Engineer: A phenylalanine flanked by glycines sits in a loop of our target, a carboxypeptidase regulatory-like domain-containing protein from Chromatiales. We start with a three-helix minibinder of 66 residues.

Target: MCIKNMMTTLLVASATLWGTMSAASETAPPWTQPNWERITDEERQPATEQEIEQVMLPTLNQNGVRYLTGGFGVAERAWLAKHGAAYPLRIEFSRGLRGEFVSDVKLTLRDAQGRVVFEATSEGPLMYIDLPLGRYSGEAVYAGQSRHFSVSVPRSGQARTYINFP

Starting binder: MDWREVMRILKSQFLKTGEKNGLSKAEPYILLDKAKDKVIREMLKGKDFTKEEIEKLADEYVKNYR

Computed backbone of the complex, before any changes:
């Protein structure tokens, strides 16, 4: 059954949710993945399709903007990769040189006119946000530390942004 | 309990017990990441967690981390 191998590949893609020492990196070395050194072989097993679909995270809405958030656990990251695929903006939050996943990040996004169009607190390392085509500026706050960034939401496909806190 | 309530309690307990035991702010998330996959697997086998069981599970993970 090739679907399990495809799901394993998808989980590896989900596990490529990475922090970097620089904000602009599109990939991070495997040794920067959270918990890799401290997990057992059993814990490294890819999530089954049944485990993934058990997750069932809600579609949230903030001021007319639908979004998903979460991402602790292999099954939950795989679920988000699958159900978040059509969202035009994906943001990942991490900290430190090893890129540990973090949560409870307060995110504020402003449009090109400086108006706040999205404001929510993450419930894991990931957010998937349904915003129109355009350029946005953002602020992410974790444990009193603020990071500012910009992102361009494309006409089609998905923008991927990685925010690392010290 | 249902899935969302289980995960809410699990996260809350990891943060609470981690702080109590001197873990950094990031370390409870490392443990939560491991524990959520374990909890999913147990629930698929038919386990119906109580709040006390979830709290104990989180406490065990923190204890064994050190």
């Amino acid at each position: 059954m090739c679907i399990k191998n495809m799901m394993t590949t998808l989980l590896v893609a989900s596990a490529t949710l990475w922090g970097t020492m620089s904000a602009a990196s599109e990939t991070a070395p495997p040794w920067t993945q959270p918990n890799w050194e401290r997990i057992t072989d059993e814990e490294r097993q890819p999530a089954t399709e049944q485990e993934i679909e058990q997750v069932m995270l809600p579609t949230l809405n903030q001021n007319g903007v639908r979004y998903l958030t979460g991402g602790f656990g292999v099954a939950e990251r795989a679920w988000l990769a699958k159900h978040g695929a059509a969202y035009p903006l994906r943001i990942e939050f991490s900290r430190g040189l090893r890129g540990e996943f973090v949560s409870d990040v307060k995110l504020t996004l402003r449009d090109a006119q400086g108006r706040v169009v999205f404001e929510a607190t993450s419930e894991g390392p990931l957010m998937y946000i349904d915003l129109p085509l355009g350029r946005y500026s953002g602020e992410a706050v974790y444990a009193g530390q603020s990071r500012h960034f910009s992102v361009s939401v494309p006409r089609s496909g998905q923008a991927r942004t990685y925010i690392n806190f010290p | 309990m249902d899935w969302r309530e289980v995960m809410r309690i699990l996260k809350s307990q990891f943060l609470k017990t981690g702080e109590k035991n001197g873990l950094s702010k990031a370390e409870p998330y490392i443990l939560l990441d491991k524990a959520k996959d374990k909890v999913i697997r147990e629930m698929l086998k038919g386990k119906d967690f109580t709040k006390e069981e979830i709290e104990k599970l989180a406490d065990e993970y923190v204890k064994n981390y050190r």

How does the binder meet that ring?

Analyst: Its second helix sets Y29, L32 and K36 against the target's F72, while its first helix reaches the target's V55, P58 and D104. Every structure and binding effect we discuss is computed, not measured.

Engineer: What happens with L15→K/K25→I/L44→R in the binder?

Analyst: The variant comes out far behind in the prediction, with no reliable placement. L15 in the first helix and K25 in a loop only graze the target, but L44 in the second helix rests against the target's Q50, E51 and Q54. Arginine may fit poorly there, though the changes can't be separated.

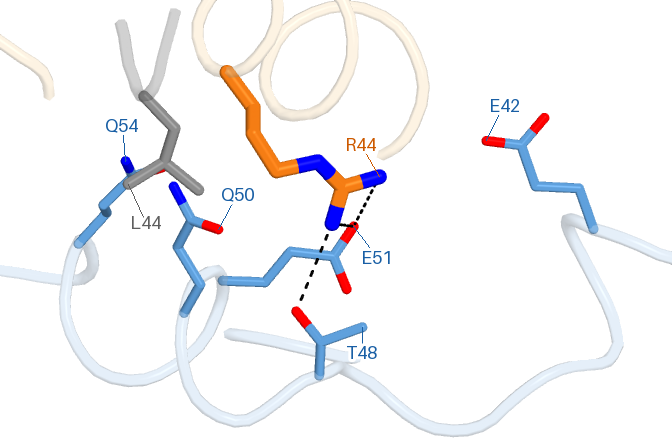
L44→R near the target's Q50, E51 and Q54, with the old side chain gray, the new one orange and target residues blue. The close-ups each come from a single predicted structure, whose polar contacts are dashed; the text follows the consensus of the predictions, so the two can differ.

Engineer: And K11→Q/Y29→E/L32→R?

Analyst: Predicted binding is sharply reduced, and the docking is uncertain. In the original, K11 and Y29 both bond with the target's S103 and D104. Glutamine cannot keep lysine's salt bridge to D104, and the other changes put charges beside the target's greasy F72 ring.

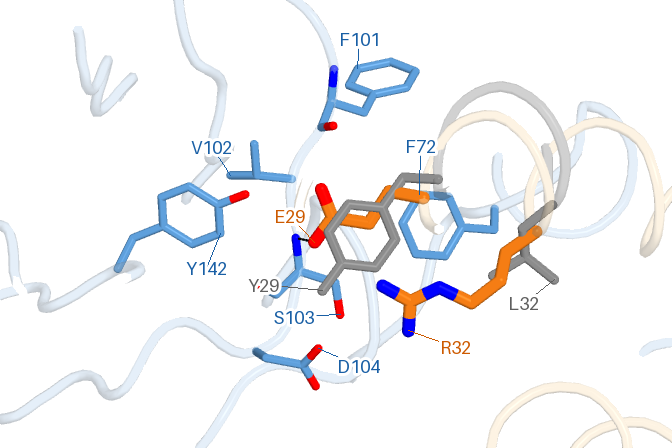
Y29→E and L32→R by the target's F72, S103 and D104.

Engineer: How about L32→D/L44→I/Y65→L?

Analyst: This is predicted to destabilize the complex greatly, leaving no trustworthy arrangement. Aspartate is a poor substitute for leucine against the target's F72, isoleucine is less suited to a helix, and leucine lacks the hydrogen bond that Y65, in the third helix, makes to the target's R38. Any could contribute.

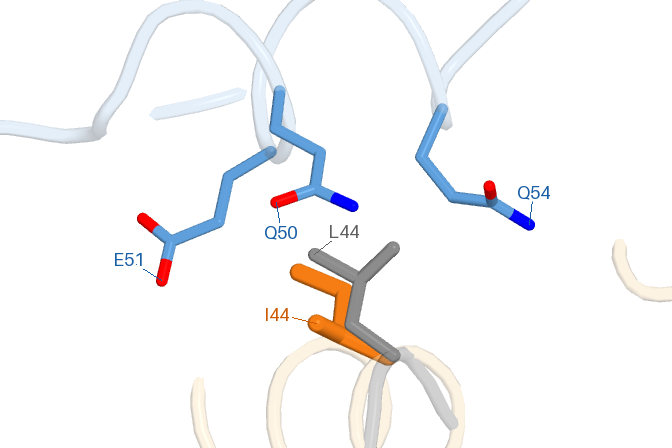
L44→I, laid onto the earlier pose, beside the target's Q50, E51 and Q54.

Engineer: What does Y29→T/K36→Q/I40→R do?

Analyst: It falls far behind in the prediction, without a dependable pose. Threonine is probably too short to cover the target's F72, V102 and S103 as Y29 does. The variant also gives up K36's salt bridge to the target's E76 and replaces I40, which leans on the target's E51.

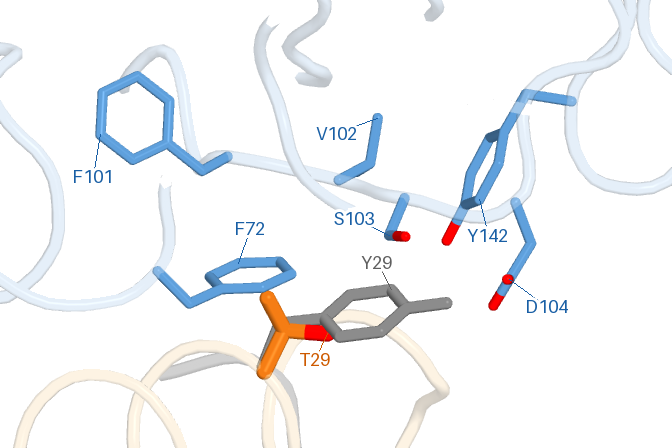
Y29→T, overlaid on the earlier pose, with the target's F72, V102 and D104.

Engineer: Where does R4→Y/D33→N/K34→V land?

Analyst: Predicted binding is reduced, and the binder shifts. Y4 keeps the contact with the target's P58 and adds a hydrogen bond to its E123. N33 still bonds to the target's G73 backbone, but the salt bridge to R77 becomes a neutral hydrogen bond. V34 loses lysine's contacts with the target's I39 and E43. The lost charge pairs may outweigh the gains.

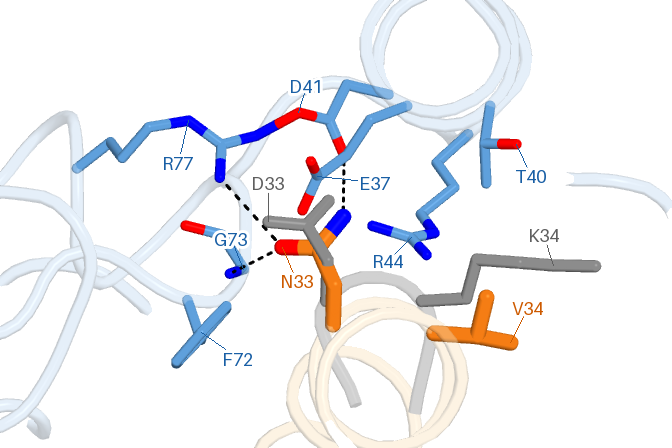
D33→N and K34→V near the target's T40, G73 and R77.

Engineer: What of Y29→W/D33→E/R41→N?

Analyst: A large destabilization is predicted, with no convincing placement. Tryptophan lacks tyrosine's hydroxyl, glutamate pushes the charge facing the target's R77 farther out, and asparagine ends R41's salt bridge with the target's E51. Similar chemistry may not be enough where geometry matters.

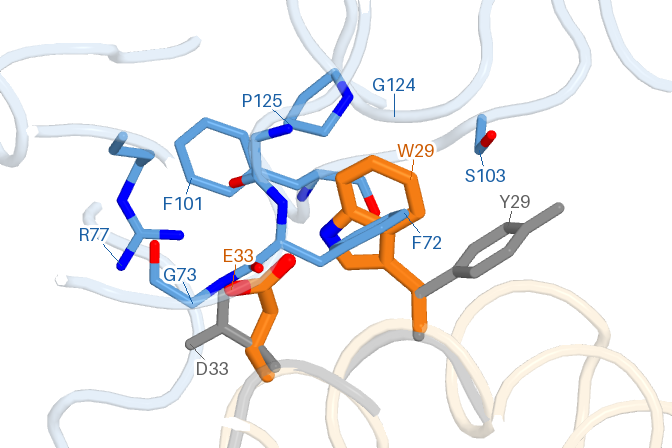
Y29→W and D33→E, laid onto the earlier pose, by the target's F72, R77 and S103.

Engineer: Next is K11→I/D33→N/Y65→K.

Analyst: The prediction puts it far behind and cannot place it reliably. It removes the charges that pair with the target's D104 and R77, along with the tyrosine bonded to its R38. Since the earlier N33 variant still docks, that change alone seems an unlikely explanation.

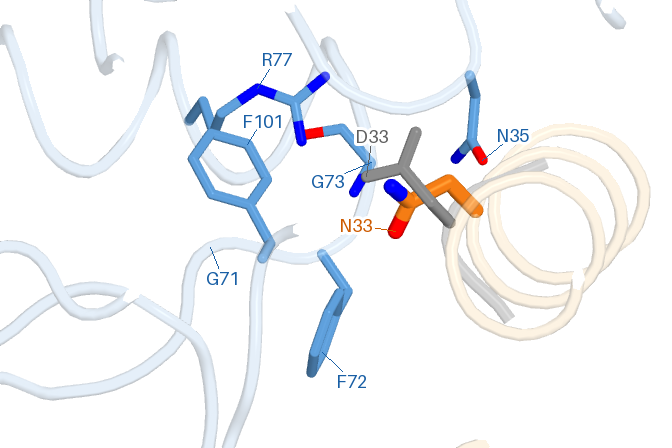
D33→N, overlaid on the earlier pose, near the target's G73 and R77.

Engineer: How does L32→W/K34→Y/R41→H fare?

Analyst: Predicted binding is greatly reduced, and the binder's position is unresolved. Tryptophan may crowd the target's F72, while tyrosine and mostly neutral histidine replace the partners of the target's E43 and E51.

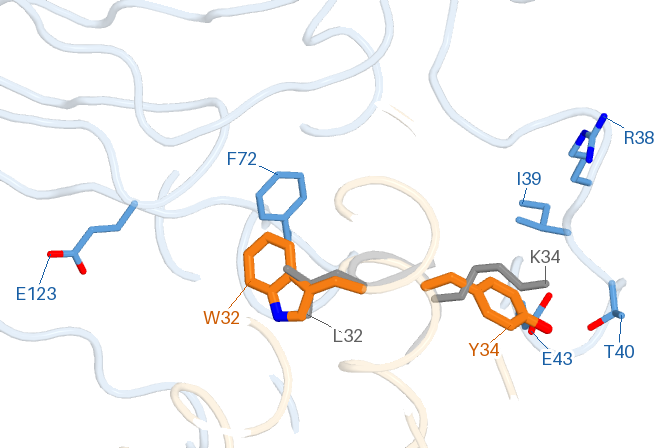
K34→Y and L32→W, laid onto the earlier pose, by the target's I39, E43 and F72.

Engineer: And R4→E/L32→F/K36→Q?

Analyst: These changes are predicted to destabilize the complex severely, with no credible pose. Phenylalanine could in principle stack with the target's F72, but may not fit leucine's space. The charge also reverses beside the target's P58, and the pairing with its E76 goes, so the cause is open.

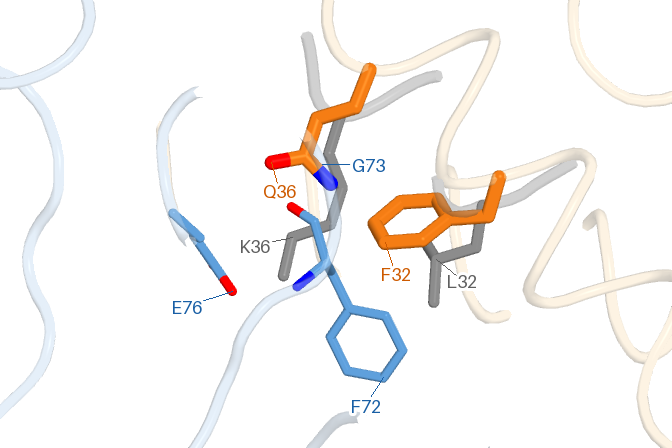
K36→Q and L32→F beside the target's F72, G73 and E76.

Engineer: What follows from D33→S/K36→H/L44→Y?

Analyst: It comes out far behind, and the prediction settles on no reliable arrangement. Serine and histidine replace the binder's salt-bridge partners for the target's R77 and E76. Tyrosine adds bulk against the target helix carrying Q50 and Q54, where room may be limited.

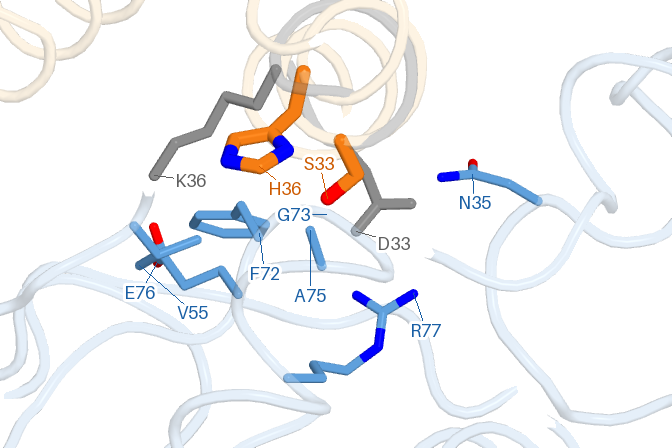
K36→H and D33→S, overlaid on the earlier pose, near the target's F72, E76 and R77.

Engineer: What about I30→Y/D37→N/Y65→H?

Analyst: Predicted binding is much reduced, although the binder still docks. D37, midway along the second helix, bonds to the target's backbone at V74 and A75; N37 keeps only the V74 bond. A carboxylate probably suits those backbone NH groups at the start of a helix better. However, K34 also loses its salt bridge to the target's E43, and H65 trades the target's R38 for W31. Y30 merely brushes the surface.

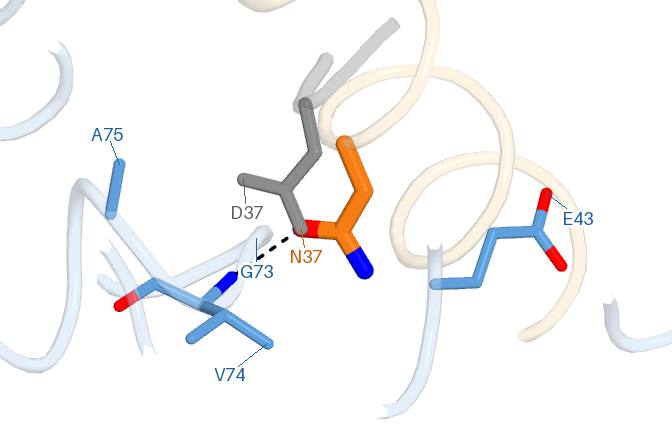
D37→N against the target's G73, V74 and A75.

Engineer: And K25→F/D37→F/Y65→F?

Analyst: The complex is predicted to be strongly destabilized, with an uncertain pose. Phenylalanine at 37 cannot accept the hydrogen bonds from the target's V74 and A75, and at 65 it lacks tyrosine's hydroxyl. The starting binder remains the best design so far.

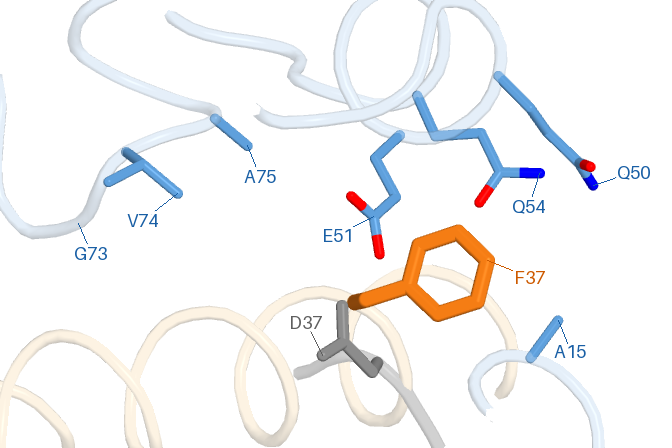
D37→F by the target's G73, V74 and A75.

Engineer: How does A26→S/I30→Y/L44→A compare?

Analyst: It comes out far ahead in the prediction. A44 stays against the target's Q50 and Q54, and its backbone now bonds to Q50. The binder shifts, bringing W3 onto the target's Q54 and M56, although K34's salt bridge to E43 disappears. S26 keeps alanine's contact with the target's R95, and Y30 has no consistent partner. The smaller alanine may let the helix settle closer, but no variant isolates it. All three changes carry forward in the best design so far.

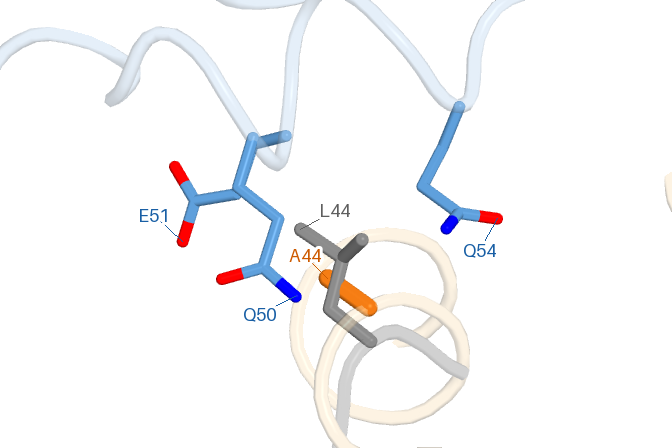
L44→A, with the old binder laid onto the new pose, by the target's Q50, E51 and Q54.

Engineer: From there, what does Y29→R/E42→K/A44→G do?

Analyst: Predicted binding is heavily reduced, with no dependable docking. Arginine replaces a ring that by now touches the target's F72, V102, S103 and Y142. The binder's E42, against the target's W31, reverses charge, and glycine at 44 loses alanine's methyl and may loosen the helix.

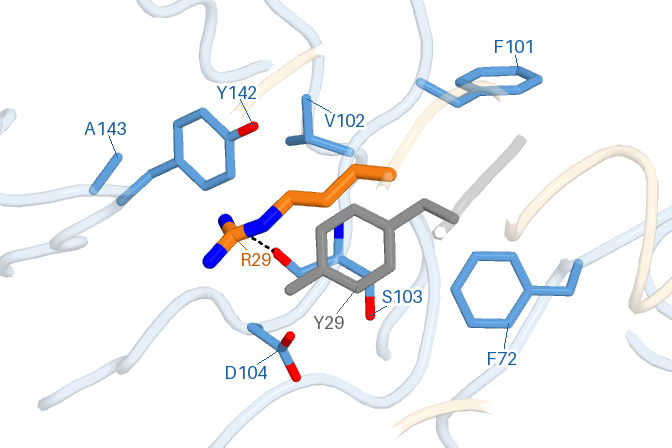
Y29→R among the target's F72, V102, D104 and Y142.

Engineer: What is the result of W3→Y/R8→F/K36→A?

Analyst: This is predicted to stabilize the complex. Y3 keeps tryptophan's contacts with the target's Q54, V55 and M56, gives up L57 and the Q54 backbone bond, and hydrogen-bonds to E76. A36 still touches the target's F72 without lysine's bridge to E76, so Y3 may be compensating. Position 8 makes no lasting contact either way. As the binder shifts, its D37 gains a salt bridge to the target's R44 but loses G73 and A75, and its K38 unpairs from the target's E43. Credit can't be divided, and all three changes join the best design so far.

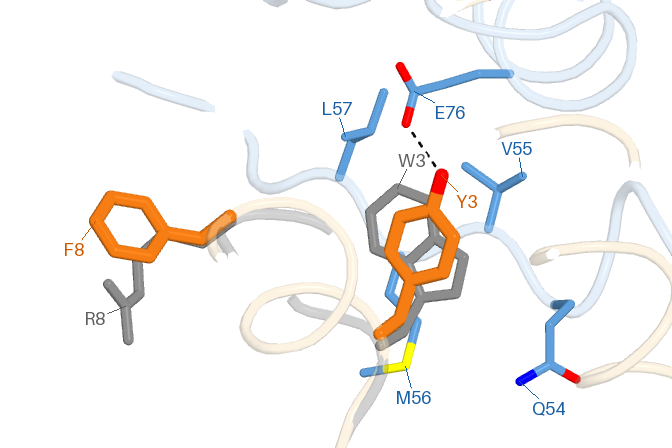
W3→Y and R8→F, with the target's Q54, V55, M56 and E76.

Engineer: And L10→A/K34→R/M43→I?

Analyst: Predicted binding is essentially unchanged, so these are not kept. Position 10 stays clear of the target, R34 leaves a positive charge near the target's R44 just as lysine does, and I43 only skims the target's Q54, where methionine rests. Small gains and losses elsewhere seem to cancel.

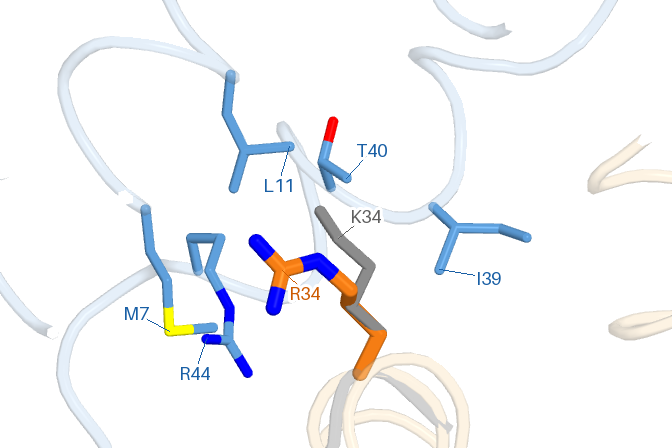
K34→R, with the old binder laid onto the new pose, near the target's I39, T40 and R44.

Engineer: Which design is best overall?

Analyst: The one carrying W3→Y/R8→F/A26→S/I30→Y/K36→A/L44→A, which is far ahead of the start in predicted binding and has a confidently modelled interface.

Final binder: MDYREVMFILKSQFLKTGEKNGLSKSEPYYLLDKAADKVIREMAKGKDFTKEEIEKLADEYVKNYR

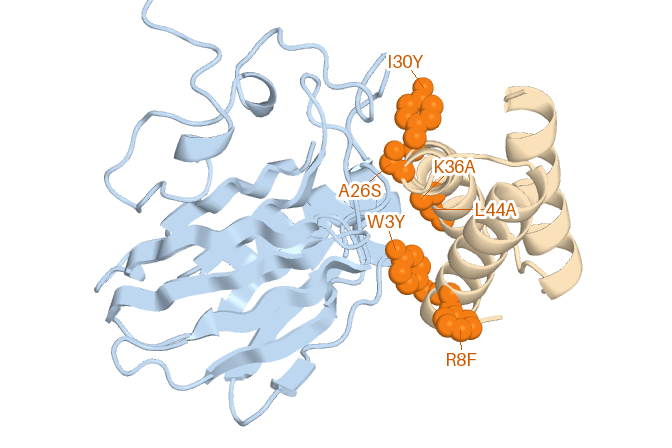
The final complex, with the target pale blue, the binder pale orange and side chains that differ from the start as orange spheres.

Engineer: So what does this target want from a binder?

Analyst: The predictions favor tyrosine at binder position 29 and leucine at 32 around the target's F72, with the tyrosine also bonding to S103 and D104. They favor aspartate at 33, facing the target's R44, R77 and G73 backbone, and at 37, facing its R44 and V74 backbone. The binder's K11 and R41 supply positive partners for the target's D104 and E51.

Toward the edges, they favor small alanines at 36 and 44, and a tyrosine at 3 that lies along the target's Q54 to M56 and reaches E76. In the final model, the binder's S26 also bonds to the target's E100, and its Y30 meets the target's I39 and T40.

They argue against replacing Y29, putting charge or extra bulk at 32, neutralizing either aspartate, or using large side chains or glycine at 44. Because every variant combines changes, each single-position preference remains an inference.